# Editing a minibinder against the Cacao yellow mosaic virus capsid protein

The starting design was a 77-residue, four-helix minibinder that lay across strands and neighbouring loops of the capsid protein of Cacao yellow mosaic virus. All structures and binding outcomes were computed, not measured.

Target sequence: MSSDLILAPQPLINTKASELPSQSGSPPPEIVYPFQFTIASLGVEPTADFVSIAAQAAITAYTSLYRHAILTDLQAIIHPNGYAPAFPTSVALAWVPYNSTATAAKILDVFGGQEFCVGGSINSTSPIIVPCPLTNINPIIKDSVTYTDTPKLLIYSTAPSYSTSATCTLTIRGKVRLHSPLLSSSSS

Starting binder sequence: SEAEERYFELLERFSREEHPEIYERYQRIDEAMGLDLGDNEAWNRLADAMIEVQFEIWELFVERYPEVVEAYLEEQR

The predicted pose of the binder on its target:
């Protein structure tokens, strides 16, 4: 049995984070917390959606413990499965600032928007990695000031794989640097 | 703040100078996680290792510099 079953959206609670070095219960003053969570199964139904990274429960469980949080790595990953060769799936992704007015239906109008044909008769089963350009999209997801230009992923997939089963999974993976712990009255 | 800046400066120096093997292990894990890993299980194992290494150095730091940790925690209250 994989111990990682508790990690979808699931490295919310790593048992190591709960094992603080002292009876004080204080978290470390700075920690880089890696995260990974699944946001979609694609290939059966049309999808037009977005995901705000700062708003995800997998992220807020960590950021609630600290005054400051900055993303140091962020990527979307398309994982084709065994149905993908027989049932091609179109997946379009774009990283945009949260306050962008861009819509999932118009991803190819977005700078950096990309569309992938996943599967079909001549395809790799290799994952497709779409990094977020954190030099251009604000990585500061928690601070004394609330930012509205933090990362958002637009997702568009048309349904015509004709599969009754998902053909790929879309995950978010990254790291967040946390510092300045909240020590007394905040939720843990 | 001055206490916070001293704290982070000392933690960085402690990690690099007094425990270079742990510091280097953190760097190797971080580099491996930056590679194109399509294997979620492998990535999750590296993620767990990264957290473990950081708590390892944190435990040693608290033991070595309790006064610095106490000053920082007092400032945060």
């Amino acid at each position: 049995m994989s111990s990682d079953l508790i990690l979808a959206p699931q490295p919310l609670i790593n048992t190591k984070a709960s094992e603080l070095p002292s009876q004080s219960g204080s978290p470390p003053p700075e920690i880089v917390y890696p995260f990974q969570f699944t946001i979609a199964s694609l290939g059966v139904e049309p999808t037009a959606d977005f995901v705000s990274i700062a708003a995800q429960a997998a992220i807020t469980a960590y950021t609630s413990l600290y005054r400051h949080a900055i993303l140091t790595d962020l990527q979307a990953i398309i994982h084709p499965n065994g149905y993908a060769p027989a049932f091609p799936t179109s997946v379009a992704l774009a990283w945009v600032p949260y306050n962008s007015t861009a819509t999932a239906a118009k991803i190819l109008d977005v700078f950096g928007g990309q569309e992938f044909c996943v599967g079909g008769s001549i395809n790799s089963t290799s994952p497709i990695i779409v990094p977020c350009p954190l030099t251009n999209i604000n990585p500061i997801i928690k601070d004394s000031v609330t930012y509205t230009d933090t990362p958002k992923l637009l997702i568009y997939s048309t349904a015509p794989s004709y599969s009754t089963s998902a053909t790929c999974t879309l995950t978010i993976r990254g790291k967040v640097r946390l510092h300045s712990p909240l020590l007394s009255s905040s939720s843990s | 703040s001055e206490a916070e800046e001293r704290y982070f400066e000392l933690l960085e120096r402690f990690s690099r100078e007094e425990h270079p093997e742990i510091y280097e292990r953190y760097q190797r894990i971080d580099e491996a996680m930056g590679l194109d890993l399509g294997d979620n299980e492998a990535w999750n194992r590296l993620a767990d290792a990264m957290i473990e290494v950081q708590f390892e150095i944190w435990e040693l730091f608290v033991e070595r510099y309790p006064e610095v940790v106490e000053a920082y925690l007092e400032e945060q209250r």

Binder helix 3 followed the target from Pro27 to Gln36. Its Trp43, Ala47, Met50 and Ile51 gathered around target Pro34, its Gln54 hydrogen-bonded to the backbone of target Val32, and its Phe55 and Trp58 lay against a proline-rich target loop. Binder Asp30 formed a salt bridge with target Lys175, while binder helices 1 and 4 both met target Pro29. Near the binder's C terminus, Gln76 hydrogen-bonded to target Arg67 and Ser180.

## 1. Y7L and Q54V

In silico, the Y7L/Q54V mutant's affinity declined relative to the starting design, which remained the running best. In binder helix 1, Leu7 touched target Pro29 as tyrosine had. In helix 3, Val54 rested against target Pro28 and Ile31, but its nonpolar side chain could not hydrogen-bond to the Val32 backbone, and the binder shifted. That lost bond was a plausible cause, although this mutant did not separate the edits.

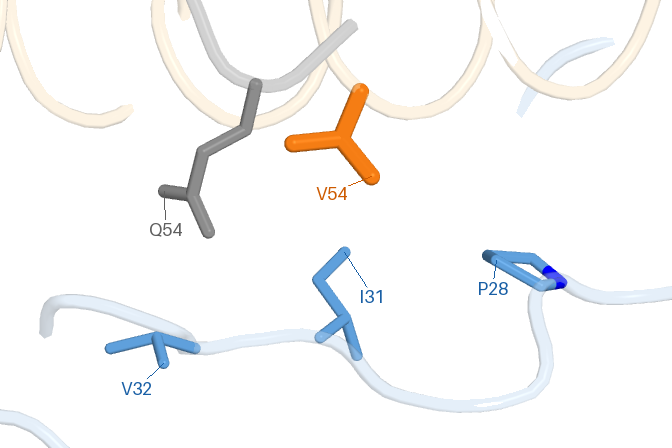
Q54V beside target Pro28, Ile31 and Val32, with the old side chain gray, the new one orange and target residues blue. Dashes in these pictures mark polar contacts in a single prediction; a bond that most other predictions lack is treated as absent in the text.

## 2. Q76D

After Q76D, predicted affinity was about level with the running best, and the edit was not kept. Gln76, in binder helix 4, had bonded to target Arg67 and Ser180 and touched Leu183. In a shifted pose, the shorter aspartate met target Ser188 instead. Binder Glu4 picked up a hydrogen bond to target Ser180, possibly compensating.

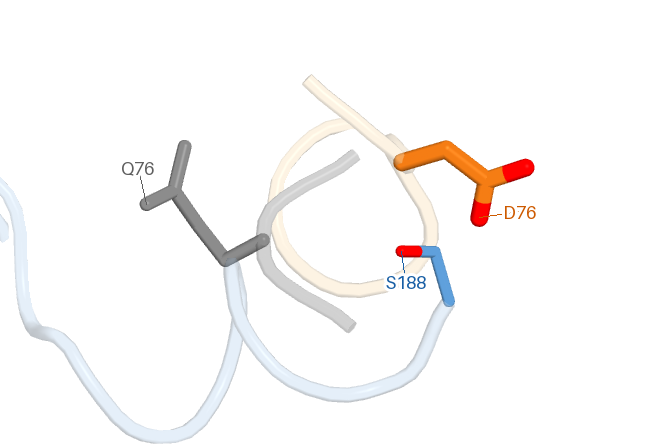
Q76D near target Ser188, with the old binder laid onto the new pose.

## 3. Q54V

With Q54V installed alone, the design was predicted to be a far inferior binder and was discarded. It could not be placed reliably on the target. Glutamine had both packed against target Ile31 and Val32 and bonded to the Val32 backbone, suggesting that its reach and amide group held helix 3 in register.

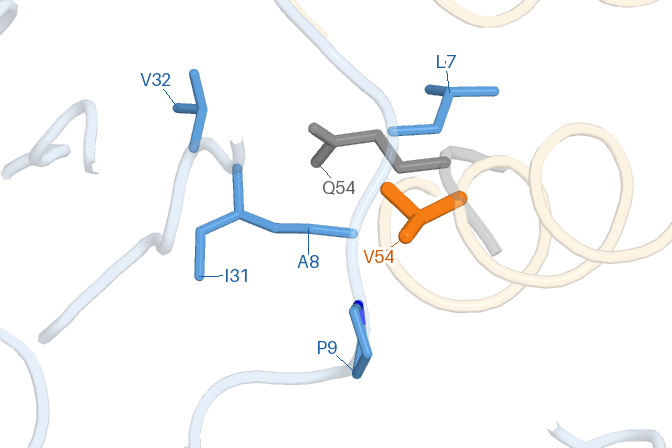
Q54V with target Leu7, Ala8, Pro9, Ile31 and Val32.

## 4. F8Y, W43Y and I51E

The computed affinity of the F8Y/W43Y/I51E mutant fell far below the running best, and no dependable pose emerged. Binder Phe8 had touched target Pro29 and Glu30, binder Trp43 had covered target Pro34 to Gln36 and Arg173, and binder Ile51 had met target Tyr33 and Pro34. A smaller ring at position 43 or a charge on the nonpolar patch at 51 could have been costly, but no edit was isolated and none was kept.

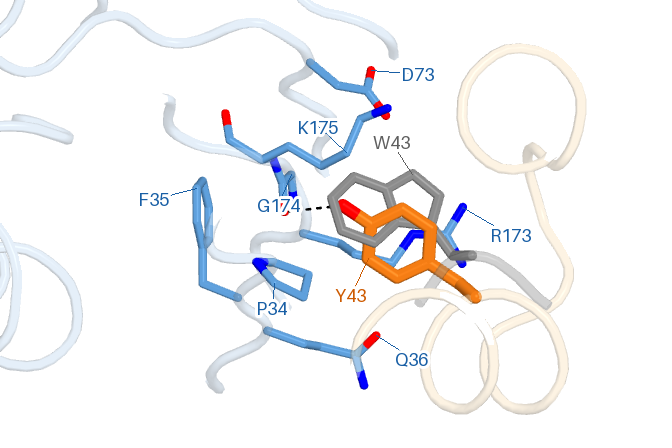
W43Y among target Pro34, Phe35, Gln36 and Arg173.

## 5. W58F and Q76N

After W58F and Q76N, the binder showed predicted parity with the running best, which stayed in place. Binder Phe58 preserved tryptophan's packing against target Pro27 to Pro29 and added Ser26. Binder Asn76 kept the backbone hydrogen bond to target Arg67 and the bond to Ser180, but lost the side-chain bond to Arg67. Together, the smaller residues appeared adequate.

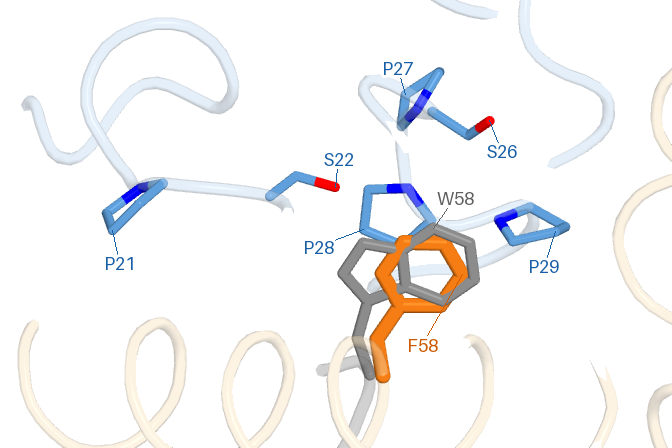
W58F beside target Ser26, Pro27, Pro28 and Pro29.

## 6. E52D

In silico, the E52D mutant was on par with the running best and was not adopted. Glu52, in binder helix 3, had no consistent partner, whereas aspartate formed a salt bridge with target Lys16. Losses elsewhere, including the bond from binder Gln76 to target Ser180, may have offset it.

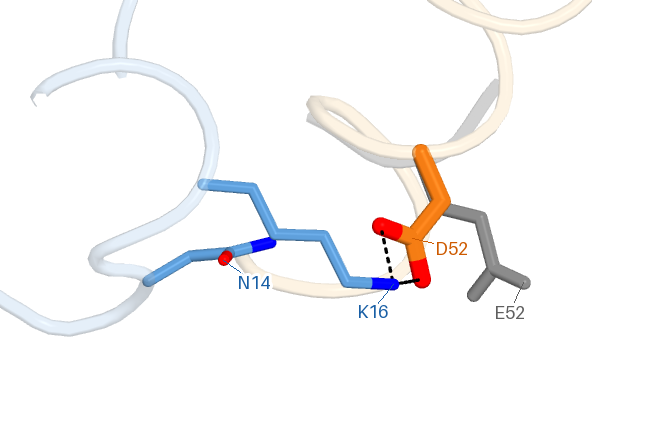
E52D near target Asn14 and Lys16.

## 7. E59W and Q76Y

With E59W and Q76Y installed, the design was modelled as an equivalent binder, and neither edit was kept. Binder Glu59 had only grazed target Pro21; in a shifted pose, tryptophan lay against target Leu20 and Gln23. Binder Tyr76 retained the backbone bond to target Arg67 and a bond to Ser180. The added aromatic surface brought no evident net benefit.

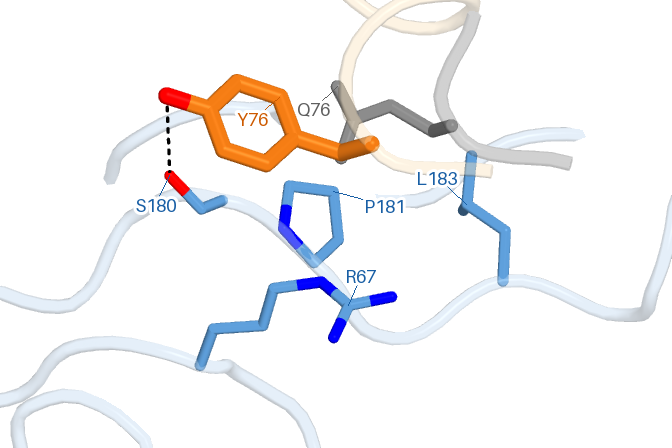
Q76Y with target Arg67, Ser180, Pro181 and Leu183.

## 8. W58Y

After W58Y, the binder showed a predicted gain in affinity and became the running best. Tyrosine kept helix 3 against target Pro28 and Pro29 but gave up Pro27. The pose shifted, bringing binder Glu4 and Phe8 to target His179 and letting binder Tyr72 hydrogen-bond to the backbone of target Ser180. Aromatic rings stack well on proline, but both residues offered that, so the gain may have come from the reseating.

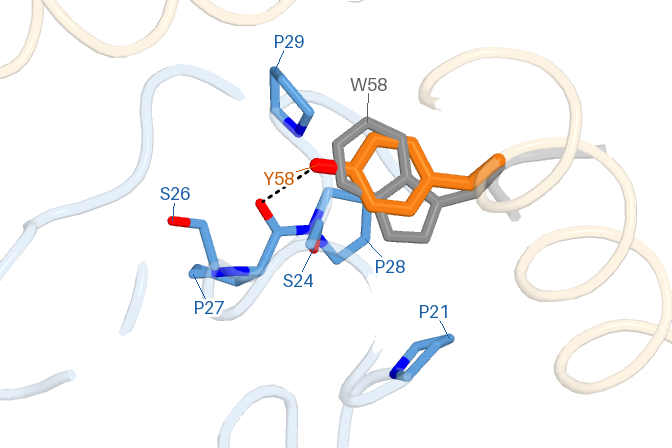
W58Y beside target Ser26, Pro27, Pro28 and Pro29.

## 9. Y58I

The Y58I mutant's computed affinity roughly matched the running best, so Tyr58 stayed. As the pose moved, isoleucine held on to target Pro29 and exchanged Pro28 for Ala8 and Pro9, while binder Trp43 left target Pro34 and Phe35. An aromatic ring at position 58 therefore seemed dispensable.

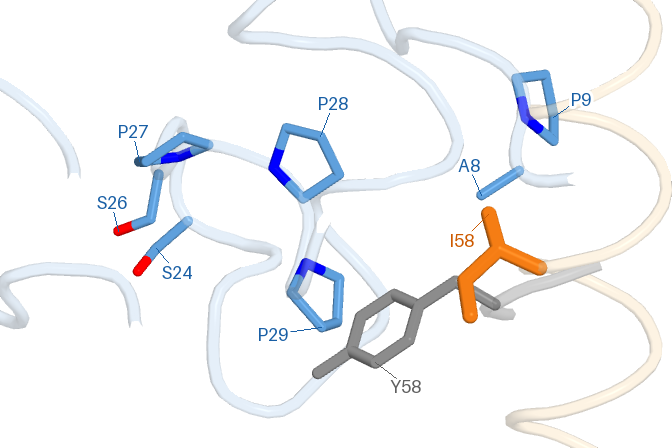
Y58I with target Ala8, Pro9, Pro28 and Pro29.

## 10. D36N, D48A and Q76N

With D36N, D48A and Q76N installed, the design was predicted to be a slightly superior binder, and all three edits were carried forward. Binder Asp36, in a loop, had skimmed target Ile129, and Asp48, in helix 3, had skimmed target Leu12 and Ile13. Neither replacement made a lasting contact. Binder Asn76 kept the backbone bond to target Arg67 and the bond to Ser180. Removing peripheral negative charge may have helped, but the small gain could not be assigned to any one edit.

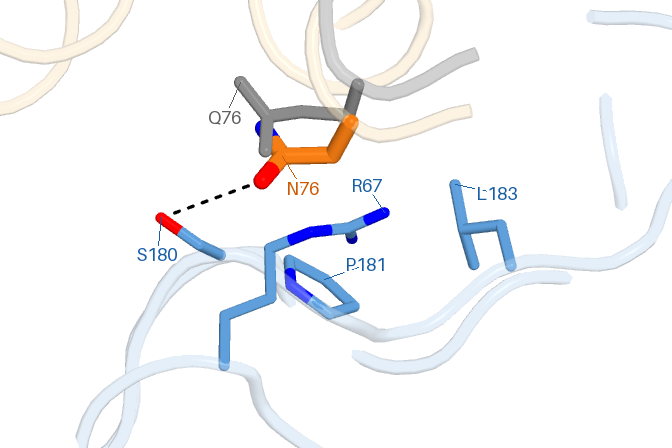
Q76N with target Arg67, Ser180, Pro181 and Leu183.

## 11. A48E

After A48E, the binder showed a predicted loss in affinity, and Ala48 was retained. Neither residue engaged the target consistently, yet the pose shifted and binder Glu4 and Phe8 both lost target His179. The restored negative charge may have acted indirectly; local contacts did not explain the result.

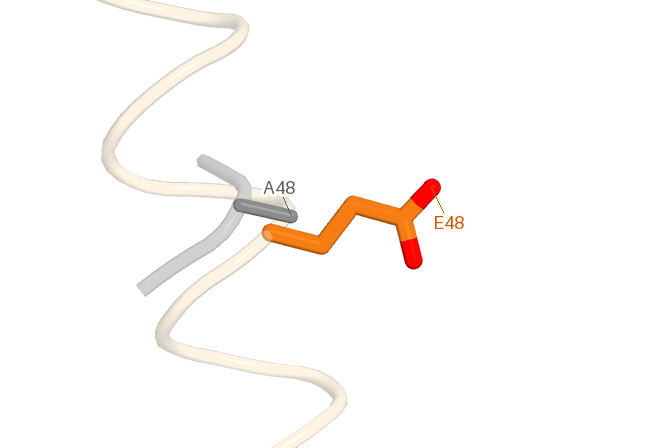
A48E, with no target residue close enough to be drawn.

## 12. Y58W and N76D

In silico, the Y58W/N76D mutant's affinity declined relative to the running best, and both edits were dropped. Binder Trp58 regained target Pro27 and bonded to the Ser26 backbone, while binder Asp76 added a salt bridge with target Arg67. However, the pose shifted and helix 1 lost its hold on target His179. This agreed with the earlier preference for tyrosine over tryptophan, though N76D may also have contributed.

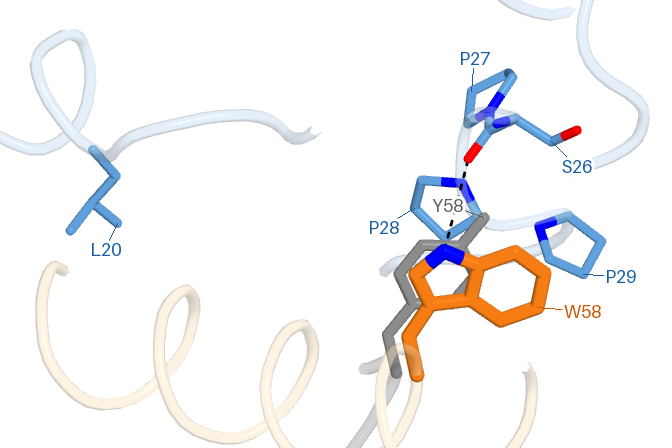
Y58W beside target Leu20 and Ser26 to Pro29.

## 13. A48E, I51L and N76S

With A48E, I51L and N76S installed, the design was a roughly equivalent binder by prediction, leaving the running best unchanged. Binder Leu51 kept target Tyr33 and Pro34 and added Ile13 and Ile31, while binder Glu48 only brushed target Leu12. Binder Ser76 kept the backbone bond to target Arg67 but lost the bond to Ser180. Because A48E alone had been unfavorable, the other edits may have compensated.

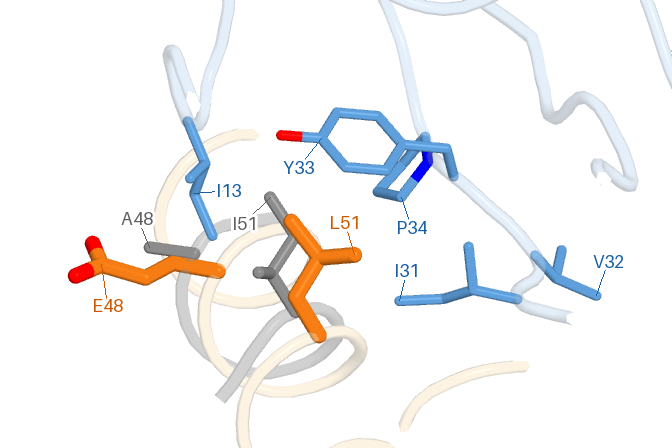
I51L and A48E with target Ile13 and Ile31 to Pro34.

## 14. N40Y

After N40Y, modelled affinity dropped below the running best, and the edit was rejected. Asn40, early in binder helix 3, had hydrogen-bonded to target Arg173. Tyrosine instead leaned on target Gln36, which lost its hydrogen bond to binder Asn44. A compact amide seemed better suited to this polar site than a bulky ring.

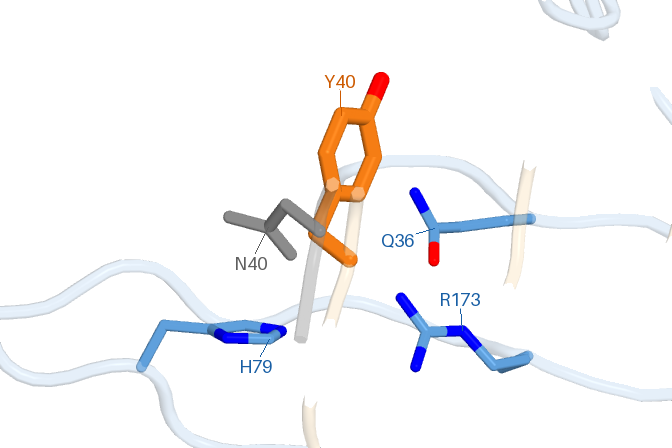
N40Y near target Gln36, His79 and Arg173.

## 15. L11N, E59I and V69I

The L11N/E59I/V69I mutant's predicted affinity was on par with the running best, and it was set aside. Binder position 11, in helix 1, still lacked a regular partner, and position 59 still only grazed target Pro21. In helix 4, the larger Ile69 settled against target Pro29 while binder Leu73 lost that contact, suggesting a simple exchange of packing.

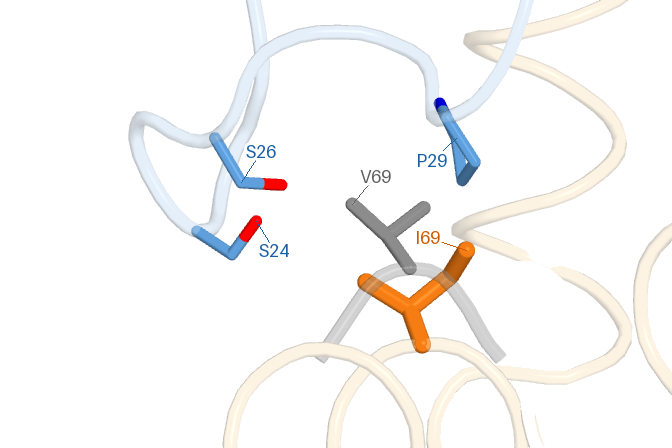
V69I near target Ser24, Ser26 and Pro29.

## 16. M50F and F55Y

With M50F and F55Y installed, the design was predicted to be a superior binder and became the running best. Both helix 3 positions kept their partners: target Val32, Pro34 and Lys175 for Phe50, and target Leu20, Pro28 and Ile31 for Tyr55. Binder Leu37 gained packing against target Arg173. A rigid ring may have filled the site better than flexible methionine, or the tyrosine hydroxyl may have suited a partly exposed position, but neither edit was tested alone.

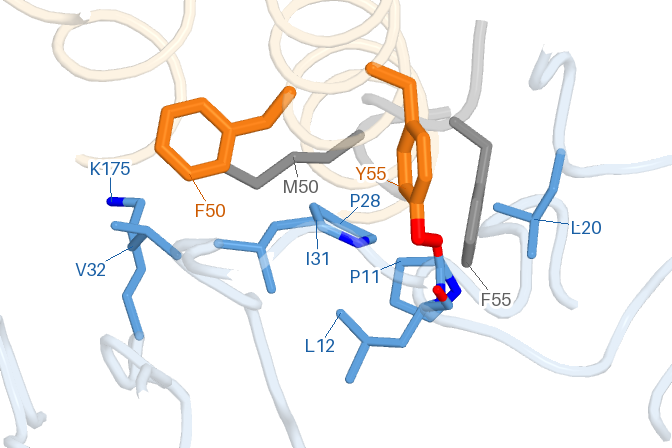
F55Y and M50F with target Leu20, Pro28, Ile31, Val32 and Lys175.

## 17. A47M, A48I and N76E

After A47M, A48I and N76E, the binder showed a computed loss in affinity, and the edits were discarded. Binder Met47 added target Thr15 to its Pro34 contact, binder Ile48 reached target Pro21, and binder Glu76 formed a salt bridge with target Arg67. The pose shifted, separating binder Glu4 from target His179 and binder Met33 from target Lys175. Extra bulk on helix 3 may have displaced the binder, though the edits were not separated.

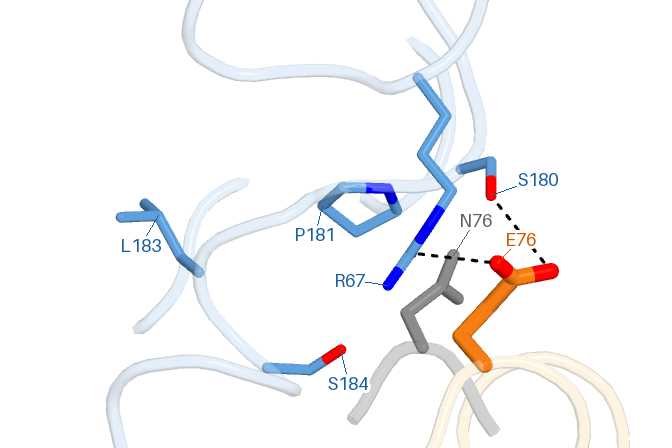
N76E with target Arg67, Ser180, Pro181 and Leu183.

## 18. F8E, M33L and E59N

In silico, the F8E/M33L/E59N mutant was level with the running best and was not adopted. In a shifted pose, binder Glu8 lost phenylalanine's contact with target His179 and paired with Arg177, but sat near the like-charged target Glu30, so attraction and repulsion may have cancelled. Leu33, in binder helix 2, kept target Pro34 and traded Lys175 for a backbone bond to Arg173. Binder Asn59 gained hydrogen bonds to target Ser22 and the Pro21 backbone.

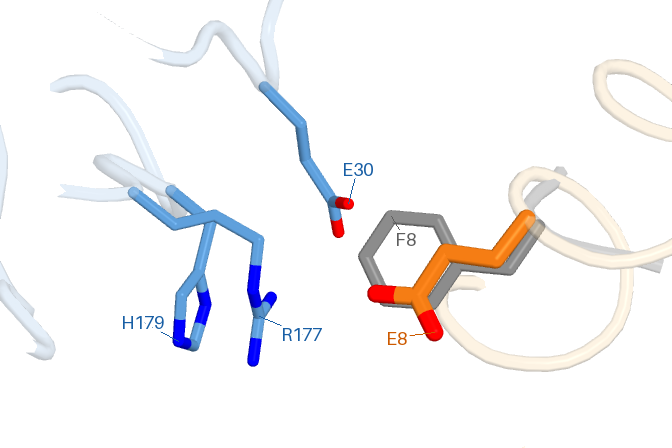
F8E among target Glu30, Arg177 and His179.

## 19. F8L

With F8L installed, the design was expected to be an equivalent binder, and Phe8 stayed. Leucine kept target Glu30 but no longer reached Arg177 or His179, while binder Glu4 gained packing against target His179. The ring's wider reach thus appeared unnecessary.

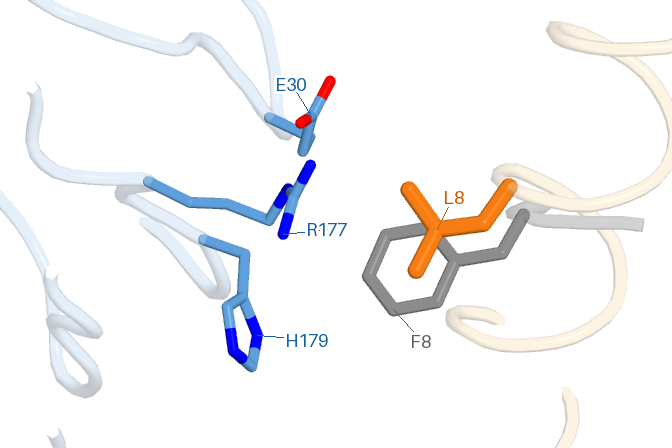
F8L among target Glu30, Arg177 and His179.

## The final design

The best design overall was mutant 16, carrying D36N, D48A, M50F, F55Y, W58Y and Q76N. It was predicted to bind far better than the starting design, and its interface was modelled with confidence.

Final binder sequence: SEAEERYFELLERFSREEHPEIYERYQRIDEAMGLNLGDNEAWNRLAAAFIEVQYEIYELFVERYPEVVEAYLEENR

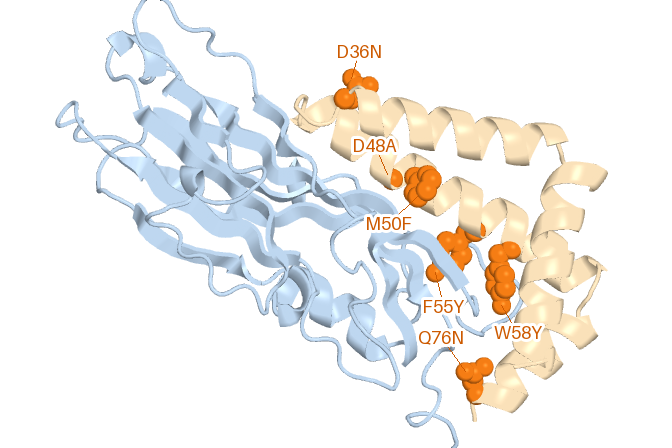
The whole final complex, with the target pale blue, the binder pale orange and side chains that differ from the start as orange spheres.

## What this target wants from a binder

The predictions favored a helix presenting aromatic and nonpolar side chains along target Pro28 to Gln36. Binder Trp43, Ala47, Phe50 and Ile51 surrounded target Pro34, while binder Tyr55 and Tyr58 covered the proline-rich loop. Phe50 and Tyr55 were favored as a pair. At position 58, tyrosine outperformed tryptophan, and isoleucine did about as well as tyrosine.

They also favored amides at specific polar sites: binder Gln54 against the backbone of target Val32, and binder Asn40 against target Arg173. Position 76, facing target Arg67 and Ser180, tolerated several side chains, and position 8 did not need a ring.

The clearest things to avoid were valine at binder position 54, tyrosine at 40 and, on its own, glutamate at 48. The combinations F8Y/W43Y/I51E and A47M/A48I/N76E, both of which altered the cluster around target Pro34, were also disfavored. No mutant that added a peripheral salt bridge improved predicted affinity; the larger gains came from refining existing packing while preserving the central hydrogen bonds.